An antibody Fv against an actinomycete response regulator

The starting design is an antibody Fv that sits against a mostly helical face of a response regulator transcription factor from Actinomycetes. All structures and binding outcomes here are computed predictions, with no assay behind them.

Target sequence: MGAGRRVIDPELAMSAWEIGDNPLTRREVEVLGLVAAGAETGQIATATNLSVGTVRNYLTTIVNKLGARNRIDALRTARENGWL

Starting design: VH: EVQLVESGPALVKPTQTLTLTCSFSGFSLSTSLVRVSWIRQPPGKALEWLALIIVFEGGQYITYSSSLKTRLTISKDTSKSQVVLTMTNMDPVDTATYYCARQERFRGSTGPAFDLWGRGTLVTVSS VL: QPVLTQPPSASGTPGQRVTISCSGSSSNFGDYEVSWYQQVPGTAPKLLIYGNSKRPSGVPDRFSGSKSATSASLAISGLQSEDEADYYCAAPGVSSSFTVVFGGGTKLTVL

This is the structural model for those sequences.
Amino acid sequence: MGAGRRVIDPELAMSAWEIGDNPLTRREVEVLGLVAAGAETGQIATATNLSVGTVRNYLTTIVNKLGARNRIDALRTARENGWL
Amino acid sequence: EVQLVESGPALVKPTQTLTLTCSFSGFSLSTSLVRVSWIRQPPGKALEWLALIIVFEGGQYITYSSSLKTRLTISKDTSKSQVVLTMTNMDPVDTATYYCARQERFRGSTGPAFDLWGRGTLVTVSS
Amino acid sequence: QPVLTQPPSASGTPGQRVTISCSGSSSNFGDYEVSWYQQVPGTAPKLLIYGNSKRPSGVPDRFSGSKSATSASLAISGLQSEDEADYYCAAPGVSSSFTVVFGGGTKLTVL
């Protein structure tokens, strides 16, 4: 699945909003979206104009913020909550 | 000698689907990461950004203008070195010159920069 | 989405300095980098300025850019008749840095 906006039922979107704010920053959403698109760390760095080290830091922060065990788990969690 | 060239119909009737092709010469979509946008300009009016595709080995990342997202689809054909835009349900207000442009992200810069543009193709939507 | 507001027109005489403004409606505009484009009638736009103030190769140094928290400016010093064109600013959208918003454009007339 490429990045882009999912069609979300307006009622479901309101429910997600009421449960809690998106813990991810704008840049974190972009980085995780590139993971969802199948990009490796070097490709993410090129796409975002960030260093590889900075991308790794973003991924660590995302994983920690979402309480995930790894980036695949982080991606699943974000999708389930509508944060992508 | 890198060039982008837009192609597609000059005339489209209301409700029809527009398909535009951006052809690349002087480089290959399969060799490095590239960022391509579609941008349109109605006659005498401002530029409007439509969509981005980031093409990389093993995948792509796509985003659209929020106001037009339901009408737009962008895709790649790496074997032909092409990027394709479709726009459904065309209306006379969609009459514009359509450009494809390469988006470069210079090191240390966070903003977009369109450093290479096609010549544009005029699409008229009229019954 | 942010709105980028430019004056619809500007004018000057040869040799003068002209500035064109680009005001962002978003409270976070100060964090966004702006690029500027020149469009001679009948042609595609050409990149003049990226990263608020940087010039790509081939753009004369009489074109300069600056940025504040609420506004960006393009300055053209030593105005020449061939500078008569439309000028656009662009910035990232609010929802994603991969989206783009253009200003409404400024038609520069050289008197």
């Amino acid at each position: 699945m490429g990045a882009g906006r999912r069609v979300i039922d307006p009622e479901l979107a309101m429910s997600a909003w009421e449960i809690g704010d998106n813990p991810l920053t704008r840049r974190e959403v972009e980085v995780l979206g590139l993971v969802a698109a199948g990009a490796e760390t070097g490709q993410i760095a090129t796409a975002t104009n960030l260093s590889v080290g900075t991308v790794r830091n973003y991924l660590t922060t995302i994983v920690n913020k979402l309480g995930a065990r790894n980036r695949i788990d982080a991606l699943r969690t974000a999708r389930e909550n509508g944060w992508l | 000698e890198v060039q982008l060239v837009e192609s597609g119909p000059a005339l489209v009737k209301p409700t029809q689907t527009l398909t535009l092709t951006c052809s690349f010469s002087g480089f290959s979509l399969s060799t490095s990461l590239v960022r391509v946008s579609w941008i349109r300009q109605p006659p005498g009016k401002a530029l409007e950004w439509l969509a981005l595709i980031i093409v990389f080995e093993g995948g792509q990342y796509i985003t659209y203008s929020s106001s037009l997202k339901t009408r737009l689809t962008i895709s790649k054909d790496t074997s032909k070195s092409q990027v394709v835009l479709t726009m459904t349900n065309m209306d006379p207000v969609d009459t514009a010159t359509y450009y494809c442009a390469r988006q470069e992200r210079f090191r240390g810069s966070t903003g977009p920069a369109f450093d290479l543009w096609g010549r544009g193709t005029l699409v008229t939507v009229s019954s | 989405q942010p709105v980028l507001t430019q004056p619809p027109s500007a004018s000057g005489t040869p040799g003068q300095r002209v500035t064109i403004s680009c005001s962002g409606s978003s409270s976070n505009f100060g964090d966004y980098e702006v690029s500027w484009y020149q469009q001679v009638p009948g042609t595609a736009p050409k990149l003049l300025i990226y990263g608020n103030s940087k010039r790509p190769s081939g753009v004369p140094d009489r074109f300069s850019g600056s940025k504040s928290a609420t506004s960006a400016s393009l300055a053209i010093s030593g105005l020449q008749s061939e500078d008569e064109a439309d000028y656009y600013c662009a910035a990232p959208g609010v929802s994603s840095s991969f989206t783009v918003v253009f200003g409404g454009g400024t038609k520069l007339t050289v008197l």

Residues are numbered sequentially along each chain, without an antibody numbering scheme. The light chain, chiefly through CDR-L3, hydrogen-bonds to target Arg26, Arg27 and Glu30. Heavy-chain CDR-H1 and CDR-H2 cover the small and hydrophobic side chains from target Gly33 to Ala47, while CDR-H3 reaches the loop at Asn49. Each round modifies the template, meaning the best design so far.

Round 1. The replacements are heavy-chain Arg35Asn and Phe56Trp, with light-chain Tyr32Gln. Arg35 bonds to the backbone of target Thr46, Phe56 covers target Ala37, Ala39 and Gln43, and Tyr32 rests against and hydrogen-bonds to target Arg26. The combination appears to impair predicted binding, so the template stays. Trp56 adds contact with target Leu34 and a bond to Gln43, but Asn35 disengages and Gln32 only grazes the target. Heavy-chain Glu57 and light-chain Ser96 also lose hydrogen bonds, and the losses presumably outweigh the gain.

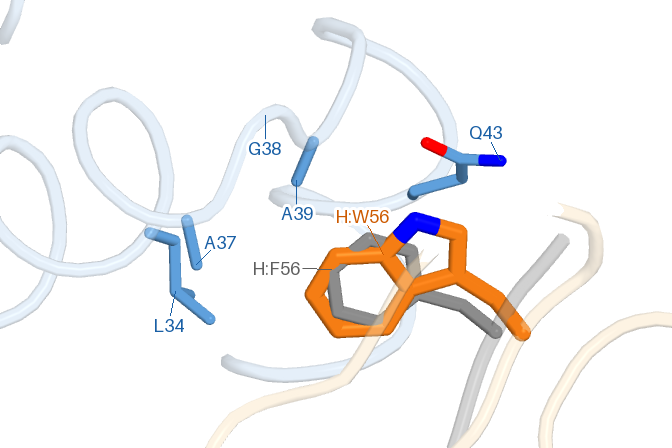
Heavy-chain Phe56Trp near target Leu34, Ala37 and Gln43, with the old side chain gray, the new one orange and target residues blue. These views use one predicted model apiece and draw its polar contacts as dashes; the discussion ignores those that don't recur across predictions.

Round 2. Heavy-chain Gly58Asn joins light-chain Ser95Gly and Phe98Gly. Gly58 and Ser95 are peripheral, whereas Phe98 lies against target Glu30, Leu34 and Ala47. According to the structural model, binding falls sharply, and the variant is dropped. It cannot be placed reliably on the target. Removing a central aromatic ring is the likeliest cause, though it is not tested alone.

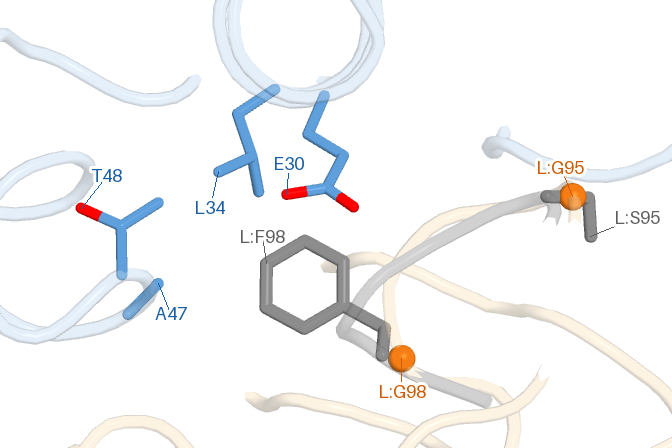
Light-chain Phe98Gly and Ser95Gly, overlaid on the earlier pose, with target Glu30, Leu34 and Ala47.

Round 3. Heavy-chain Leu33Phe and Phe56Leu come with light-chain Gly93Asn. Leu33 contacts target Gln43, Thr46 and Ala47, Phe56 covers the patch around target Ala37, and the Gly93 backbone bonds to target Arg26. The prediction is weaker binding, leaving the template unchanged. The Fv sits differently: Phe33 meets target Glu30 and Gly33, Leu56 meets Glu30 and Ala47, and Asn93 has no lasting contact. Exchanging large and small hydrophobic groups may spoil the original fit.

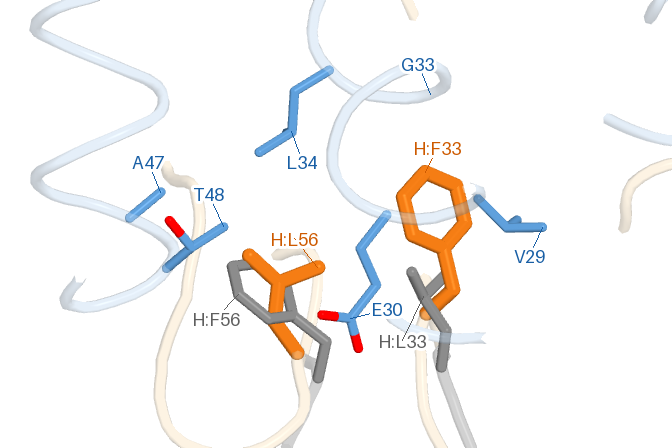
Heavy-chain Phe56Leu and Leu33Phe, with the old binder overlaid on the new pose, near target Glu30, Gly33 and Ala47.

Round 4. Isoleucine enters through heavy-chain Glu57Ile and Tyr61Ile and light-chain Val94Ile. Glu57 and Val94 make backbone hydrogen bonds to target Gln43 and Arg26 respectively, and Tyr61 lies over target Gly33 and Leu34. Predicted affinity decreases greatly, and nothing is kept. No dependable complex emerges. A branched side chain may be a poor substitute for a flat ring over the helix surface that glycine leaves open.

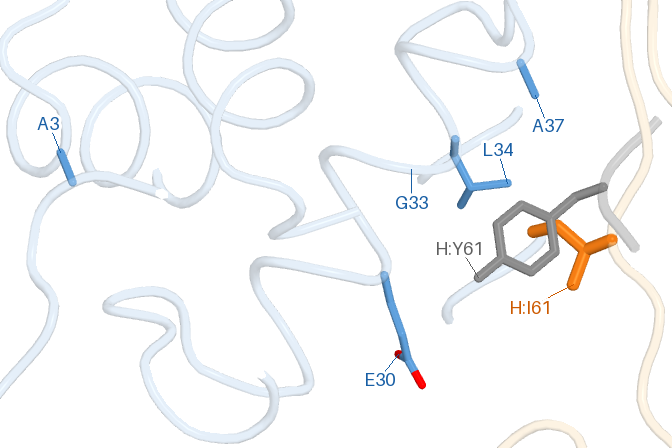
Heavy-chain Tyr61Ile beside target Gly33, Leu34 and Ala37.

Round 5. Heavy-chain Arg35Ser and Tyr61Phe accompany light-chain Tyr32His. The original residues engage target Thr46, the Gly33 and Leu34 patch, and Arg26, respectively. This variant is expected to lose much of its affinity and is set aside. Its placement is uncertain. Serine probably cannot span the distance that arginine does, but either ring replacement could also contribute.

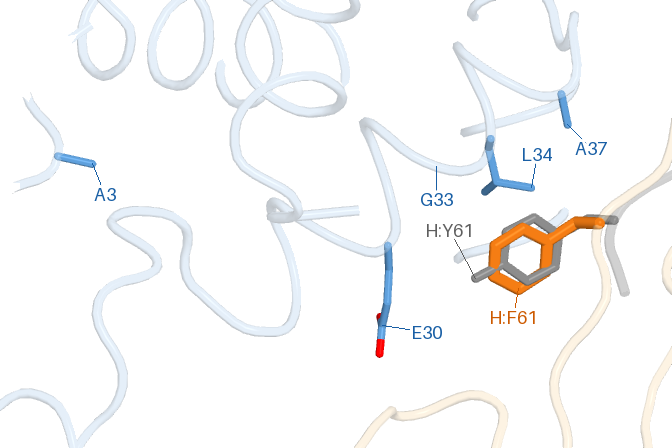
Heavy-chain Tyr61Phe beside target Gly33, Leu34 and Ala37.

Round 6. This round combines heavy-chain Phe56Leu and Gly108Ala with light-chain Gly93Ser. Phe56 covers target Ala37, Ala39 and Gln43, Gly108 brushes target Asn49, and Gly93 bonds to target Arg26. The variant probably binds far worse in the model, so the template stands. No credible pose is found. As in round 3, Phe56 and Gly93 are lost together, so reduced packing and restricted loop geometry are both possible causes.

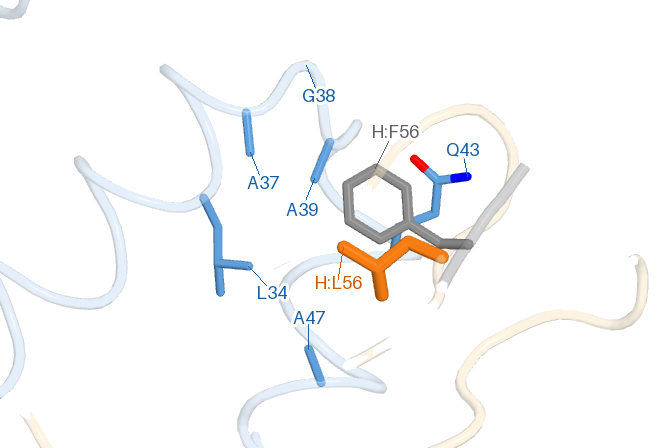
Heavy-chain Phe56Leu, overlaid on the earlier pose, near target Ala37, Ala39 and Gln43.

Round 7. Light-chain Ser95Gly and Ser96Thr alter a residue skimming target Arg26 and one bonded to target Glu30. The pair appears to have little effect on predicted binding and is not adopted. Both new residues touch the target only lightly, and light-chain Val94 loses its bond to Arg26. Perhaps in compensation, heavy-chain Arg35 bonds to target Asn49 and heavy-chain Thr110 meets target Arg27. Since Ser95Gly is tolerated here, it is an unlikely culprit in round 2.

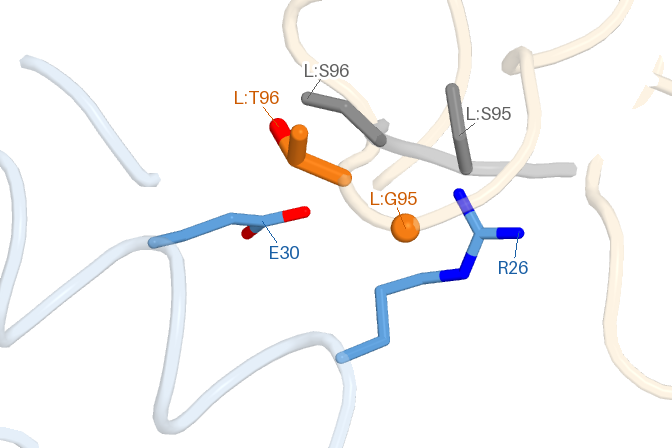
Light-chain Ser96Thr and Ser95Gly near target Arg26 and Glu30.

Round 8. The heavy chain receives Leu33Gly, Arg105Leu and Phe106Trp. Leu33 rests against target Gln43, Thr46 and Ala47, Arg105 sits near the like-charged target Arg27, and the Phe106 backbone bonds to target Asn49. Modelled binding decreases severely, and the variant is discarded. With no trustworthy pose, I can only suggest that losing the leucine or enlarging the ring outweighs any relief of charge repulsion.

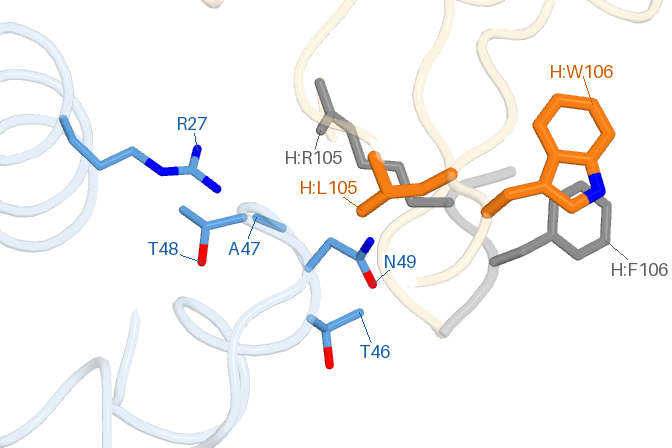
Heavy-chain Arg105Leu and Phe106Trp near target Arg27, Thr48 and Asn49.

Round 9. The light chain receives Tyr32Met, Ser96His and Ser97Asn. Tyr32 engages target Arg26, both serines bond to target Glu30, and Ser97 also bonds to target Arg27. The computed call is that binding is up, and this becomes the template. Met32 only skims Arg26, but His96 bonds to it through the backbone and lies against target Val29. Asn97 bonds to Arg26 and Glu30 while nestling against the latter. An amide both donates and accepts hydrogen bonds, which plausibly suits these opposite charges, although credit belongs to the set.

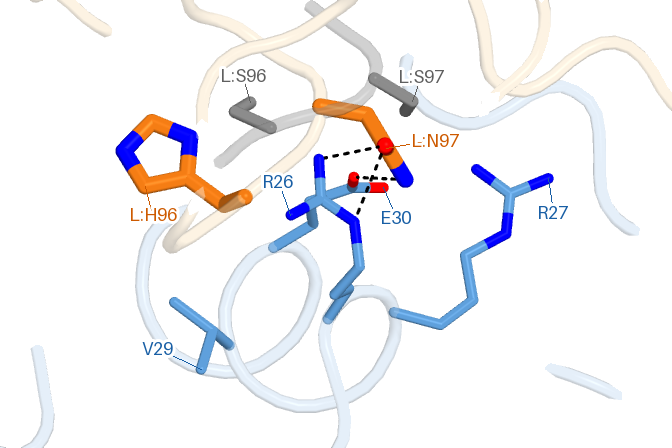
Light-chain Ser97Asn and Ser96His with target Arg26, Arg27, Val29 and Glu30.

Round 10. Heavy-chain Tyr61Ser joins light-chain Ser95Ala and Phe98Ile. Tyr61 now covers target Gly33, Leu34 and Ala37, Ser95 remains peripheral, and Phe98 contacts target Glu30 and Leu34. Predicted affinity drops steeply, so the template is retained. The Fv finds no convincing position, probably because both rings around target Leu34 are gone.

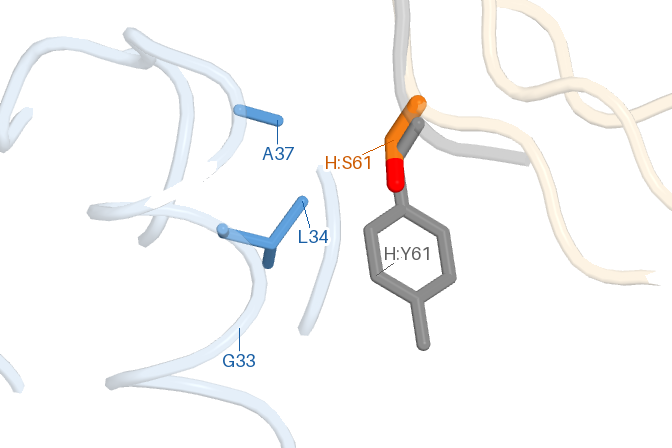
Heavy-chain Tyr61Ser, overlaid on the earlier pose, with target Gly33, Leu34 and Ala37.

Round 11. Heavy-chain Tyr61Arg is paired with light-chain Pro92His. Tyr61 covers the same patch, and Pro92 grazes target Arg26. The variant is predicted to lose a great deal of affinity and goes no further. Its pose is unresolved. A charged group seems ill suited to that nonpolar patch, and losing proline may also loosen CDR-L3.

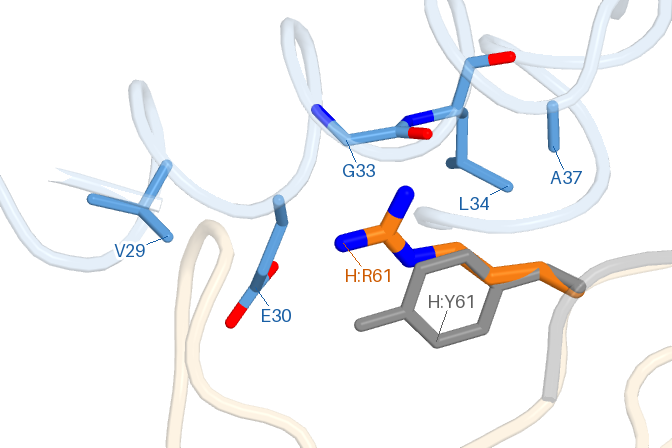
Heavy-chain Tyr61Arg, overlaid on the earlier pose, near target Gly33, Leu34 and Ala37.

Round 12. Heavy-chain Gln60Glu and light-chain Asn28Leu change residues at the rim, lightly touching target Ala37 and Arg26 respectively. The pair probably binds better, as modelled, and becomes the template. Both new side chains remain just as marginal, so the contacts do not explain the gain.

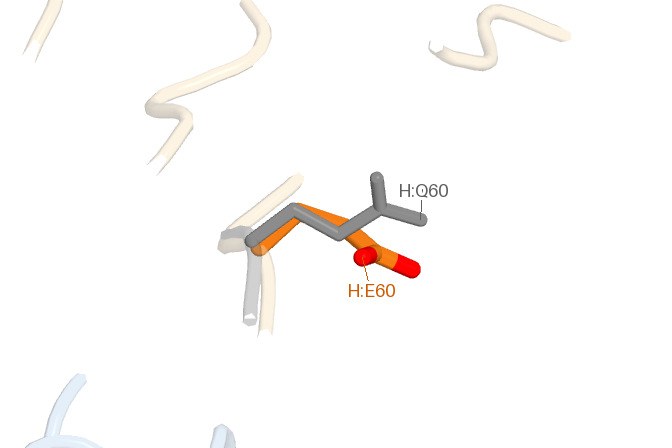
Heavy-chain Gln60Glu, with no target residue close enough to be drawn.

Round 13. Heavy-chain Glu60Asp shortens a rim residue near target Ala37, and light-chain Asn97Tyr replaces the amide bonded to target Arg26 and Glu30. Together they appear to impair predicted binding badly, and neither is kept. There is no reliable pose to inspect, but tyrosine is probably too bulky for that close polar fit.

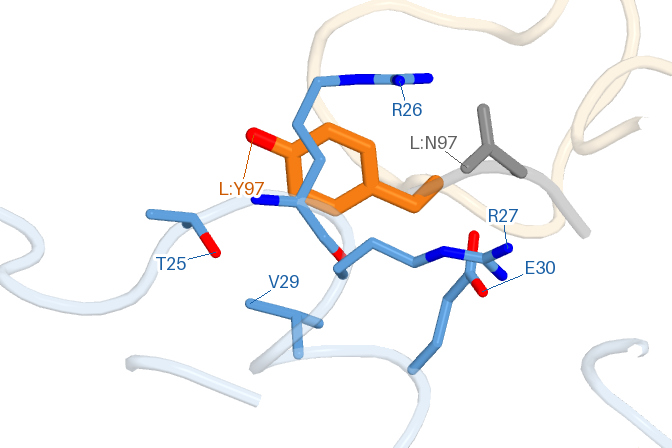
Light-chain Asn97Tyr, overlaid on the earlier pose, near target Arg26, Arg27 and Glu30.

Round 14. The heavy chain receives Tyr61Ser, Arg107Lys and Ser109Ile. Tyr61 covers target Gly33, Leu34 and Ala37, while the other two skim target Asn49. The model gives a large decrease in binding, and the template remains. Again the Fv cannot be placed with confidence. Because the accompanying positions are peripheral, suspicion falls mainly on losing Tyr61.

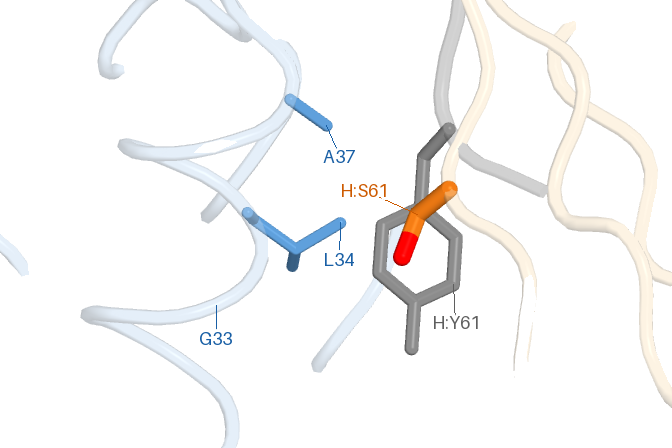
Heavy-chain Tyr61Ser beside target Gly33, Leu34 and Ala37.

Round 15. Heavy-chain Arg105Tyr, Ser109Glu and Pro112Thr all lie in CDR-H3. Arg105 now forms a salt bridge with target Glu30, bonds to the Thr48 backbone and contacts Asn49, while still close to target Arg27. Ser109 brushes target Asn49, and Pro112 has no persistent contact. The prediction has binding going up, making this the template. Tyr105 hydrogen-bonds to target Arg27 and lies against Thr48 and Asn49, while Glu109 and Thr112 gain no contacts. Turning repulsion into a hydrogen bond may be worth more than the salt bridge, though the three replacements are not separated.

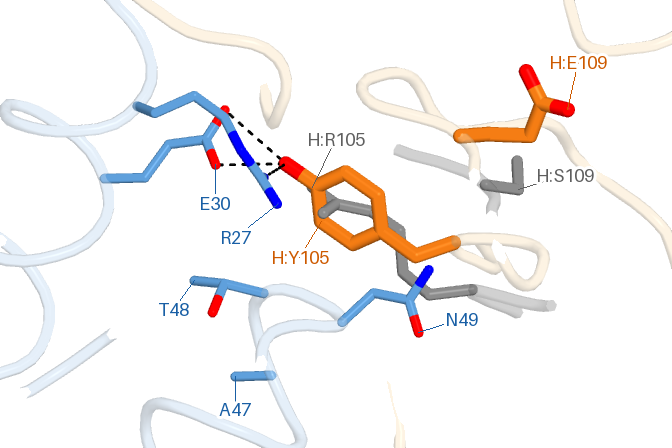
Heavy-chain Arg105Tyr and Ser109Glu near target Arg27, Glu30, Thr48 and Asn49.

Round 16. Heavy-chain Tyr105Phe removes the hydroxyl from the residue bonded to target Arg27. Light-chain His96Ser and Asn97Ser restore serines where histidine contacts target Val29 and Glu30 and asparagine bonds to Arg26 and Glu30. Predicted affinity decreases, and the template is kept. Phe105 still meets target Thr48 and Asn49 but loses the bond to Arg27. Ser96 makes a backbone bond to target Arg26 and Ser97 still bonds to Glu30, yet neither packs as before. Both the lost hydroxyl and the smaller side chains may matter.

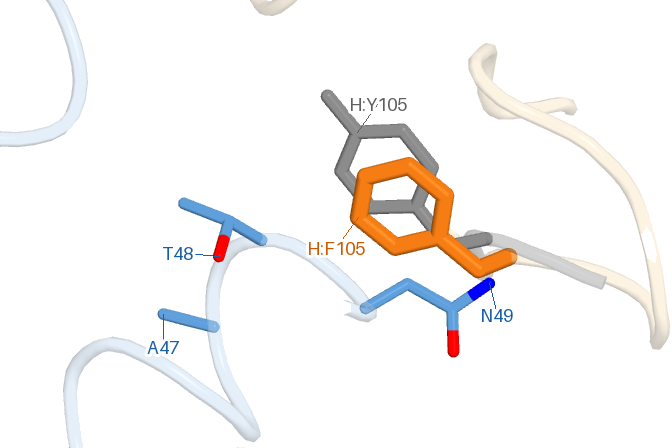
Heavy-chain Tyr105Phe, with the old binder overlaid on the new pose, near target Ala47, Thr48 and Asn49.

Round 17. Heavy-chain Phe56Trp and Tyr105Lys come with light-chain Asn97Thr. Phe56 covers target Ala37 through Ala39 and Gln43, Tyr105 bonds to target Arg27, and Asn97 bonds to target Arg26 and Glu30. The variant is expected to lose affinity heavily and is not carried forward. Trp56 again reaches target Leu34 and bonds to Gln43, but Lys105 puts positive charge back beside Arg27. Thr97 contacts target Val29 and Glu30 without hydrogen bonds, light-chain Val94 loses its backbone bond, and light-chain His96 loses its packing. Repulsion and a weakened CDR-L3 grip are the likely costs.

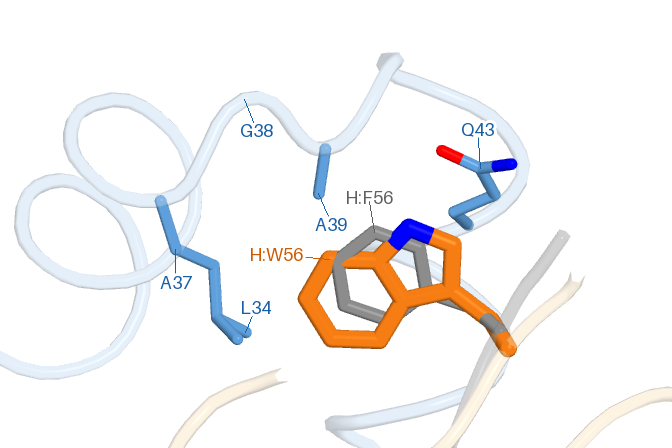
Heavy-chain Phe56Trp near target Leu34, Ala37, Ala39 and Gln43.

The best design is the template from round 15, predicted to bind far better than the start, with a confidently modelled interface. It carries heavy-chain Gln60Glu, Arg105Tyr, Ser109Glu and Pro112Thr, and light-chain Asn28Leu, Tyr32Met, Ser96His and Ser97Asn.

Final design: VH: EVQLVESGPALVKPTQTLTLTCSFSGFSLSTSLVRVSWIRQPPGKALEWLALIIVFEGGEYITYSSSLKTRLTISKDTSKSQVVLTMTNMDPVDTATYYCARQEYFRGETGTAFDLWGRGTLVTVSS VL: QPVLTQPPSASGTPGQRVTISCSGSSSLFGDMEVSWYQQVPGTAPKLLIYGNSKRPSGVPDRFSGSKSATSASLAISGLQSEDEADYYCAAPGVSHNFTVVFGGGTKLTVL

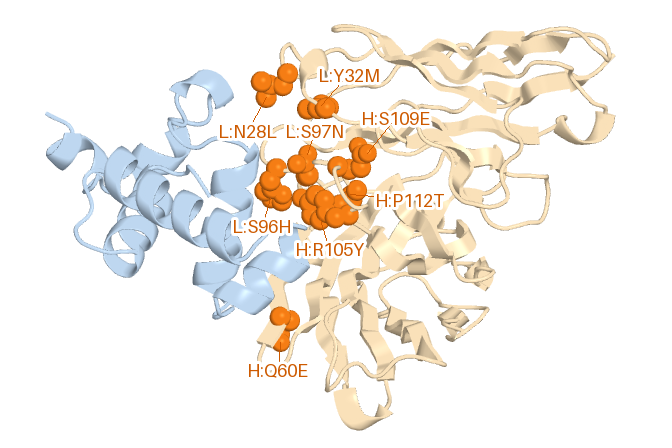
The final complex, with the target pale blue, the binder pale orange and side chains that differ from the start as orange spheres.

The predictions favor neutral hydrogen-bonding groups against the target's charged residues: light-chain Asn97 at Arg26 and Glu30, and heavy-chain Tyr105 at Arg27. Light-chain His96 adds packing against target Val29 and Glu30, while light-chain Gly93 and Val94 hold Arg26 through their backbones. The surface from target Gly33 to Ala39 favors the rings of heavy-chain Phe56 and Tyr61 and light-chain Phe98. Heavy-chain Leu33 supplies hydrophobic contact at target Thr46 and Ala47, and the long heavy-chain Arg35 reaches their backbone.

Since replacements always come in groups, each preference is an inference. Still, the predictions argue against shrinking those rings, replacing heavy-chain Tyr61 even conservatively, putting a bulky or branched side chain at light-chain position 97, and placing positive charge beside target Arg27.